The binder covers a patch of its target where a short strand and its neighbouring loops lie between two helices. Tyrosine, leucine and isoleucine side chains sit among charged and polar ones. The target is 3-deoxy-D-manno-octulosonate 8-phosphate phosphatase from Bacteroidota, possibly just one domain of it, and the binder is a helical minibinder of 75 residues.

Target sequence: MNYKAKLKDIKALFFDCDGVLTDGSITLFPDGTQTRTMNVKDGFAIQVAASKKYILAIITGARSKEIRNRFNDLGVTEVYLNCVKKIDTFNILLNKYNLKSNHVLYMGDDIPDIEVLKNVGLSCCPSDAIYQVKKIVDYISPLKGGNGCVRDVIEQVLKIQQNWPNEIHT

Starting binder: MKLTVKEIARRMKAAYAEFEEDDDDDEAEIKRKKKRFNRIMFPLLDQLQQTDDDDADEVLQFGIELHNKVQRRRQ

Computed backbone of the complex, before any changes:
Amino acid sequence: MNYKAKLKDIKALFFDCDGVLTDGSITLFPDGTQTRTMNVKDGFAIQVAASKKYILAIITGARSKEIRNRFNDLGVTEVYLNCVKKIDTFNILLNKYNLKSNHVLYMGDDIPDIEVLKNVGLSCCPSDAIYQVKKIVDYISPLKGGNGCVRDVIEQVLKIQQNWPNEIHT
Amino acid sequence: MKLTVKEIARRMKAAYAEFEEDDDDDEAEIKRKKKRFNRIMFPLLDQLQQTDDDDADEVLQFGIELHNKVQRRRQ
Repeated sequence: MNYKAKLKDIKALFFDCDGVLTDGSITLFPDGTQTRTMNVKDGFAIQVAASKKYILAIITGARSKEIRNRFNDLGVTEVYLNCVKKIDTFNILLNKYNLKSNHVLYMGDDIPDIEVLKNVGLSCCPSDAIYQVKKIVDYISPLKGGNGCVRDVIEQVLKIQQNWPNEIHT
Repeated sequence: MKLTVKEIARRMKAAYAEFEEDDDDDEAEIKRKKKRFNRIMFPLLDQLQQTDDDDADEVLQFGIELHNKVQRRRQ
């Protein structure tokens, strides 16, 4: 089935963080702090989706609380850090929001994402995801992790559902 | 009133201990028990996501594990 037909059913948008919302880079400092760079175009798209009542979640193995703070500021309340098995968190979200898998878009880029990608209605990855992920997803964004791939899929879902801001803003 | 991370963990354990399988339960009763467990568990998970405590994310993962054990049970 063409992935565009699945866009109409999406009510929930779940994302990995590193390699998806970031380019996978982490800067390490001697005091143990880590920094990440995120794309403001992705942030705008997330903020729009939150305002239109889409169910948004971040599902990451990363531990940095700054990730939660960033996405809370954008209107995302479901931020799961330190995920050992991402499929477990995915299943909680389905249960909590009474979602079927066909309601969910998930974007991931690496081995820890594969089980979620196999179980979601619309699976996506950035253009620089690993081969094993690219081989199984419904849609490969032409944009790289941290470089707009998240906005790419959010914009497509919201446009087909008539929830994306038009070119003339009032 | 906000709960401490330790109190949240205690309540998660108590909710899990209260989820008892009965050999006579049909699918509807199991579903009702799972729903009651989720009604207790989801607010606790939400409180952990709002807590600025170093242990919160570890307890969050503990709660996720308990939830999945309950949801996989069949009676």

Every structure and binding change here is a computational prediction, and none has been observed experimentally. Each round edits the parent sequence, meaning the best design so far.

Round one puts glutamate in place of Asp46 and arginine in place of Ile64. On the binder's second helix, Asp46 forms a salt bridge with target Lys96, close to the like-charged Glu78. On its third, Ile64 rests against target Tyr80, Asp88 and Ile92. Compared with the parent sequence, the pair is predicted to produce looser binding. No reliable bound arrangement emerges, so the new contacts are unknown. A long, charged arginine may suit this largely nonpolar spot poorly, but either edit could be responsible.

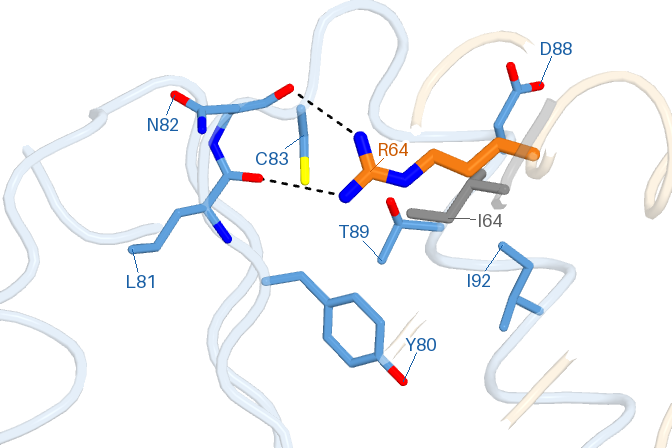
Arginine in place of Ile64 near target Tyr80, Asp88 and Ile92, with the old side chain gray, the new one orange and target residues blue. Each close-up shows one of several predicted models, with close polar atoms joined by dashes; some don't hold up in repeat predictions, and the text doesn't count them.

Round two tries glutamate in place of Gln71, a third-helix residue that only grazes target Asn95. One would expect this variant to bind about as tightly as the parent sequence. Glu71 gains a hydrogen bond to Asn95, perhaps worth little in competition with water, and the edit is left behind.

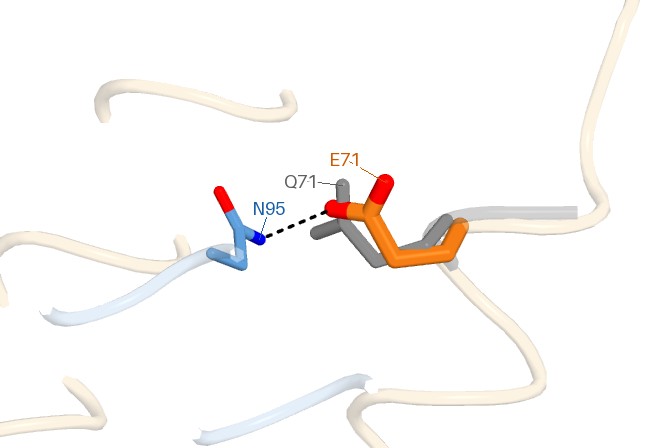
Glutamate in place of Gln71, beside target Asn95.

Round three puts aspartate in place of Glu58, which has no lasting target contact from its spot on the third helix. Predicted binding is improved, and the edit is kept. Asp58 forms a salt bridge with target Arg63 and a hydrogen bond with Asn82, while binder Phe42 picks up target Ile92. The shorter side chain probably holds the same charge in a more useful position.

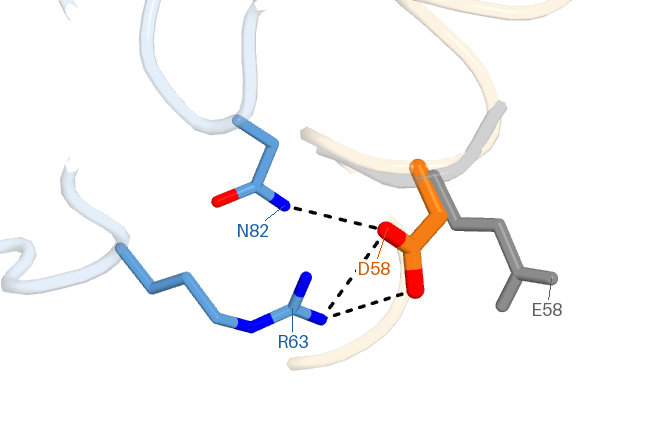
Aspartate in place of Glu58, with target Arg63 and Asn82.

Round four combines leucine in place of Asp57 with valine in place of Ile64. Asp57, on the third helix, pairs with target Arg68 and touches Leu81, while Ile64 lies on target Tyr80, Asp88 and Ile92. Together the edits produce tighter computed binding, and both carry forward. Leu57 trades the salt bridge for packing against target Arg63, Lys65, Leu81 and Asn82. Val64 keeps target Asp88 and Ile92, and several hydrogen bonds elsewhere come or go. Better packing at either position could explain the gain.

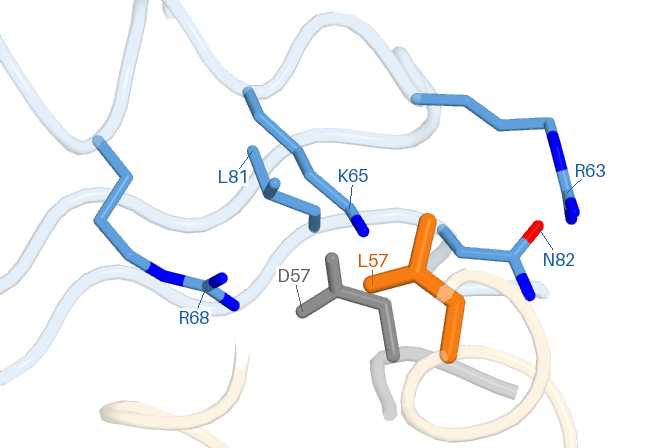
Leucine in place of Asp57, among target Arg63, Lys65, Arg68, Leu81 and Asn82.

Round five tries tryptophan in place of Leu57, amid those same neighbours. One would expect it to bind more weakly than the parent sequence, so leucine stays. Trp57 retains target Arg63, Leu81 and Asn82 but loses Lys65, suggesting that the bulky, rigid ring fits less well.

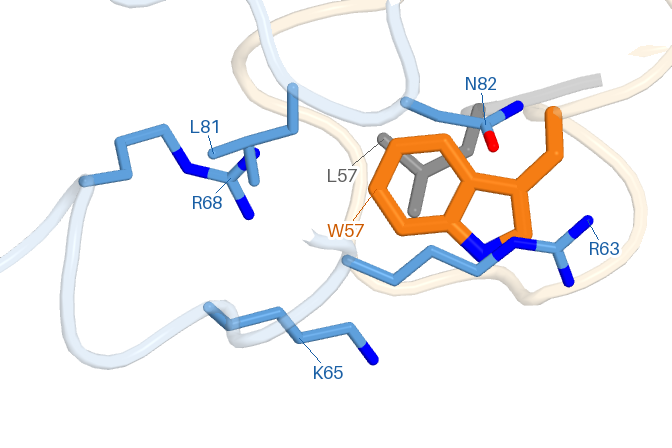
Tryptophan in place of Leu57, among target Arg63, Lys65, Leu81 and Asn82.

Round six puts leucine in place of Met41, a second-helix residue with no persistent hold on the target. Modelled binding is improved, and Leu41 joins the parent sequence. It makes no steady contact either, so the interface does not explain the result.

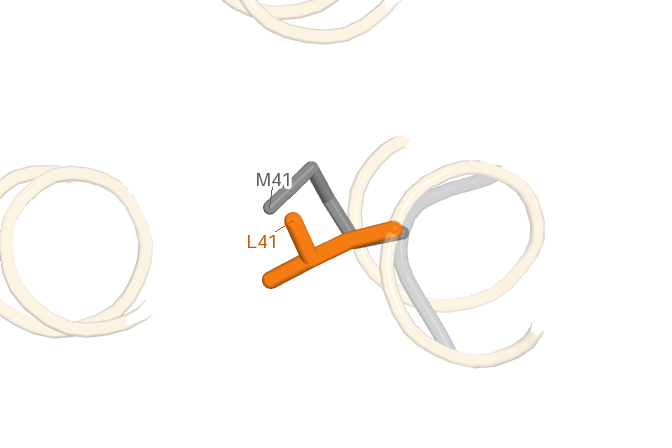
Leucine in place of Met41, with no target residue near enough to draw.

Round seven tries glutamate in place of Asp54, in a binder loop that brushes target Arg63 and Lys65. The edit produces equivalent predicted binding and is dropped. Glu54 skims only Arg63, and binder Asp52 loses a backbone hydrogen bond to target Lys65. Neither acid at position 54 seems to engage the target much.

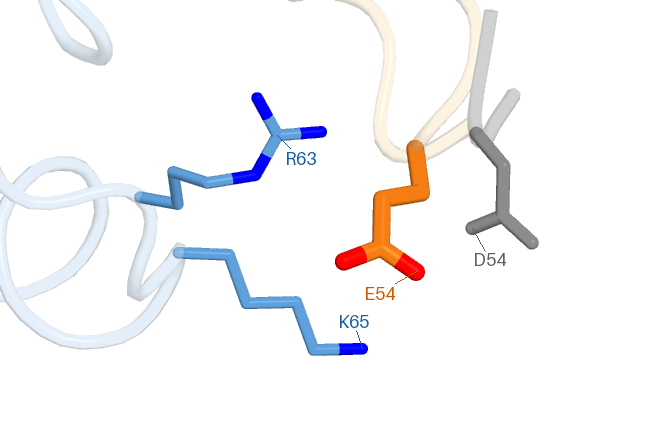
Glutamate in place of Asp54, near target Arg63 and Lys65.

Round eight returns to glutamate in place of Gln71, which by now hydrogen-bonds to target Asn95. One would expect binding about as tight as before, and the parent sequence stands. Glu71 also bonds to Asn95, so amide and acid appear interchangeable here.

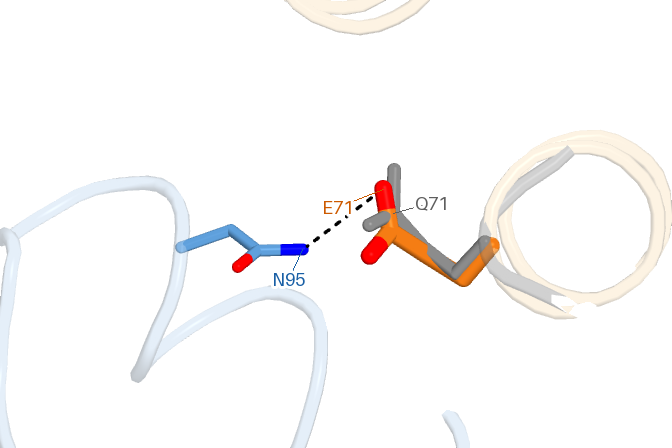
Glutamate in place of Gln71, next to target Asn95.

Round nine puts serine in place of Gln71, shortening that partner of target Asn95. Predicted binding is essentially unchanged, and glutamine stays. Ser71 scarcely reaches Asn95, which suggests the hydrogen bond contributes little.

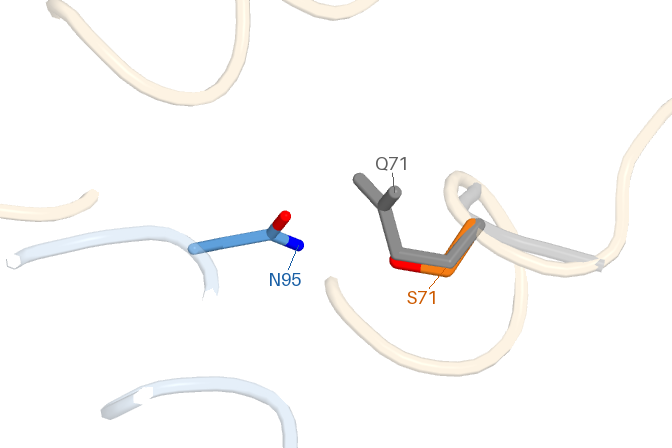
Serine in place of Gln71, with target Asn95.

Round ten pairs tyrosine in place of Gln49 with glutamate in place of Gln71, the neighbour of target Asn95. From the second helix, Gln49 hydrogen-bonds to target Glu78 and the Val79 backbone, makes a backbone hydrogen bond with Arg68, and leans on Tyr80. The pair produces far looser predicted binding and is discarded. Tyr49 keeps most of those contacts but loses Glu78. Binder Asp52 gains a salt bridge to target Arg68, while binder Leu57 and Asp58 both let go of target Arg63. Since Glu71 alone is neutral, tyrosine is the likely cause, perhaps because its ring shifts the binder.

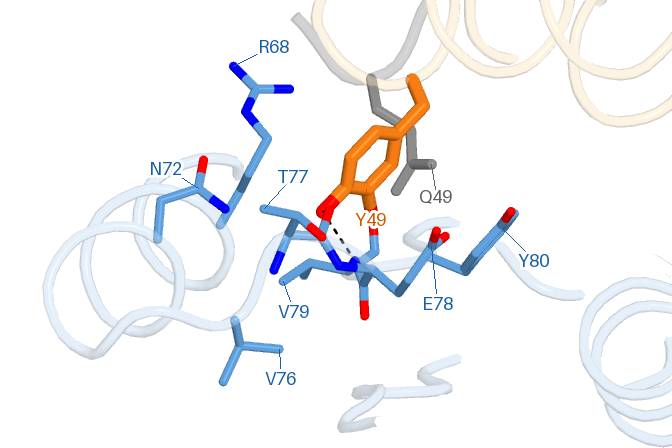
Tyrosine in place of Gln49, with target Arg68, Glu78, Val79 and Tyr80.

Round eleven tries phenylalanine in place of His67, which sits on the third helix against target Ile92 and hydrogen-bonds to Asn95. One would expect it to bind about as tightly as the parent sequence, which is retained. Phe67 lies across target Asn91, Ile92 and Asn95, and binder Asn38 now bonds to Asn95. The new contacts may simply offset the lost hydrogen bond.

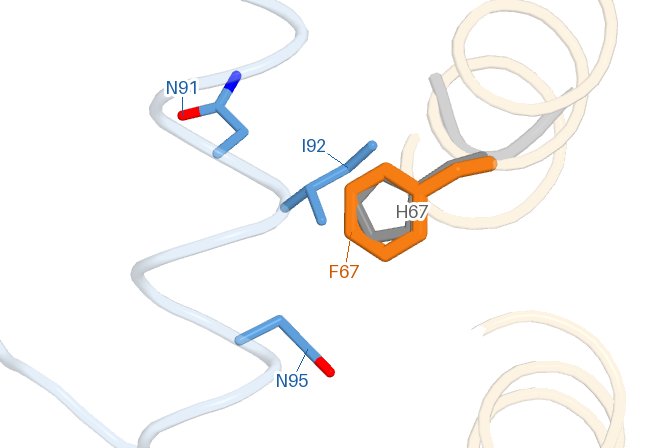
Phenylalanine in place of His67, with target Asn91, Ile92 and Asn95.

Round twelve puts asparagine in place of Asp54, at the fringe of target Arg63 and Lys65, and tyrosine in place of Leu60, which meets target Tyr80 from the third helix. Computed binding is severely impaired, and neither edit is kept. Asn54 has no stable contact, and Tyr60 still meets Tyr80. Binder Asp52 gains a salt bridge to target Lys65, but hydrogen bonds to target Val79, Lys65 and Asn82 disappear. Crowding by the larger ring is plausible, though the lost charge could also matter.

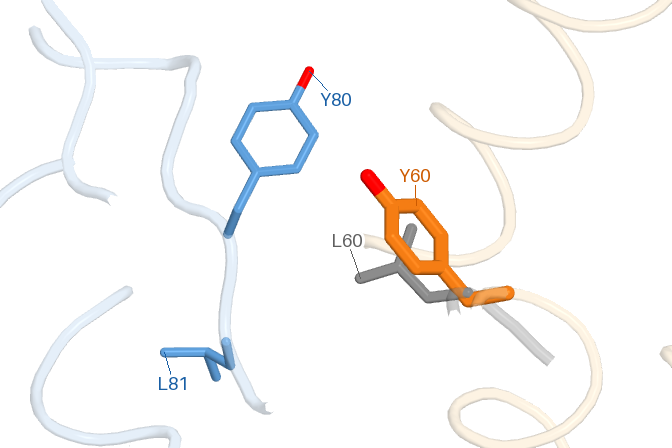
Tyrosine in place of Leu60, beside target Tyr80 and Leu81.

Round thirteen tries glutamate in place of Phe42, whose ring extends from the second helix onto target Asn95 and Lys96. This produces much looser predicted binding, so phenylalanine stays. Glu42 touches only Lys96 and forms no salt bridge. The site seems to need a broad nonpolar face more than an opposite charge.

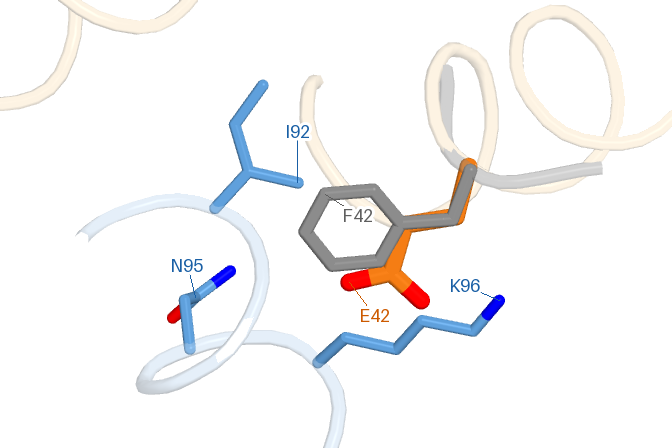
Glutamate in place of Phe42, with target Ile92, Asn95 and Lys96.

Round fourteen puts aspartate in place of Leu57 and phenylalanine in place of His67. Leu57 currently contacts target Arg63, Leu81 and Asn82, and His67 contacts target Ile92 and Asn95. One would expect this variant to bind more tightly, and it becomes the parent sequence. Asp57 recovers its salt bridge to target Arg68, hydrogen bonds return from binder Asp58 to target Asn82 and from binder Gln61 to the target Leu81 backbone, and Phe67 packs as in round eleven. Because Phe67 alone is neutral, aspartate probably drives the gain, by itself or with the ring. That hints that valine is the useful edit in round four.

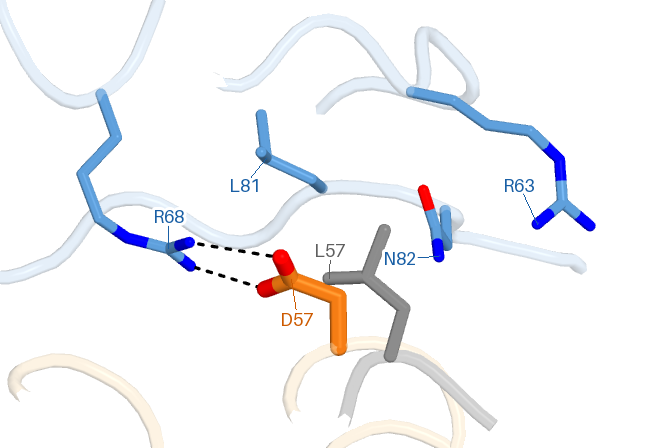
Aspartate in place of Leu57, among target Arg63, Arg68, Leu81 and Asn82.

Round fifteen puts methionine in place of Leu60, against target Tyr80, and alanine in place of Asn68, a third-helix residue that hydrogen-bonds to target Asn91 and the Asp88 backbone. Predicted binding is improved, and both edits are kept. Met60 stays on Tyr80, and Ala68 rests on Asp88. Binder Gln49 gains a hydrogen bond to target Arg68 but loses the one to Glu78, and other polar contacts with target Asp88 and Asn95 go too. A flexible methionine and a small alanine may let the helix settle better, but their effects cannot be separated.

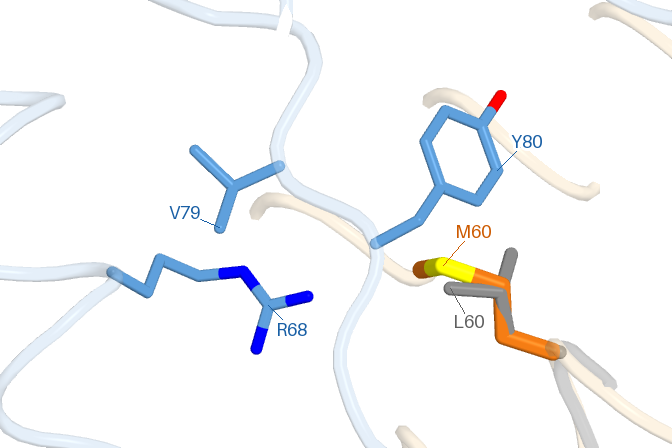
Methionine in place of Leu60, with target Arg68, Val79 and Tyr80.

This design is the best overall, predicted to bind far better than the start. It carries Leu41, Asp58, Met60, Val64, Phe67 and Ala68.

Final binder: MKLTVKEIARRMKAAYAEFEEDDDDDEAEIKRKKKRFNRILFPLLDQLQQTDDDDADDVMQFGVELFAKVQRRRQ

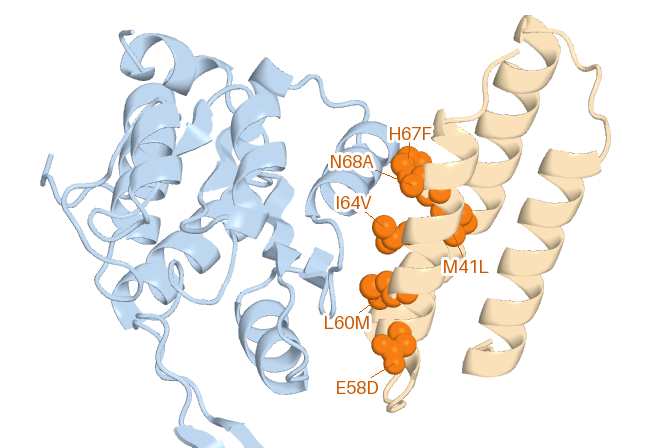
The final complex, with the target pale blue, the binder pale orange and side chains that differ from the start as orange spheres.

The predictions favor a nonpolar binder face over target Tyr80 and Ile92, built from Phe42, Leu45, Met60, Val64 and Phe67, with a small Ala68 alongside. Around it they favor short acids at binder positions 57 and 58, facing target Arg68 and Arg63. Binder Gln49 and Gln61 supply hydrogen bonds to the target backbone, and binder Asp46 pairs with target Lys96. Leucine is preferred at binder position 41 for no visible reason, while position 71 tolerates each polar residue tried alone. The predictions argue against an acid at binder position 42, tryptophan at 57 and probably tyrosine at 49. Tyrosine at 60 and arginine at 64 are also suspect, although each is seen only alongside another edit.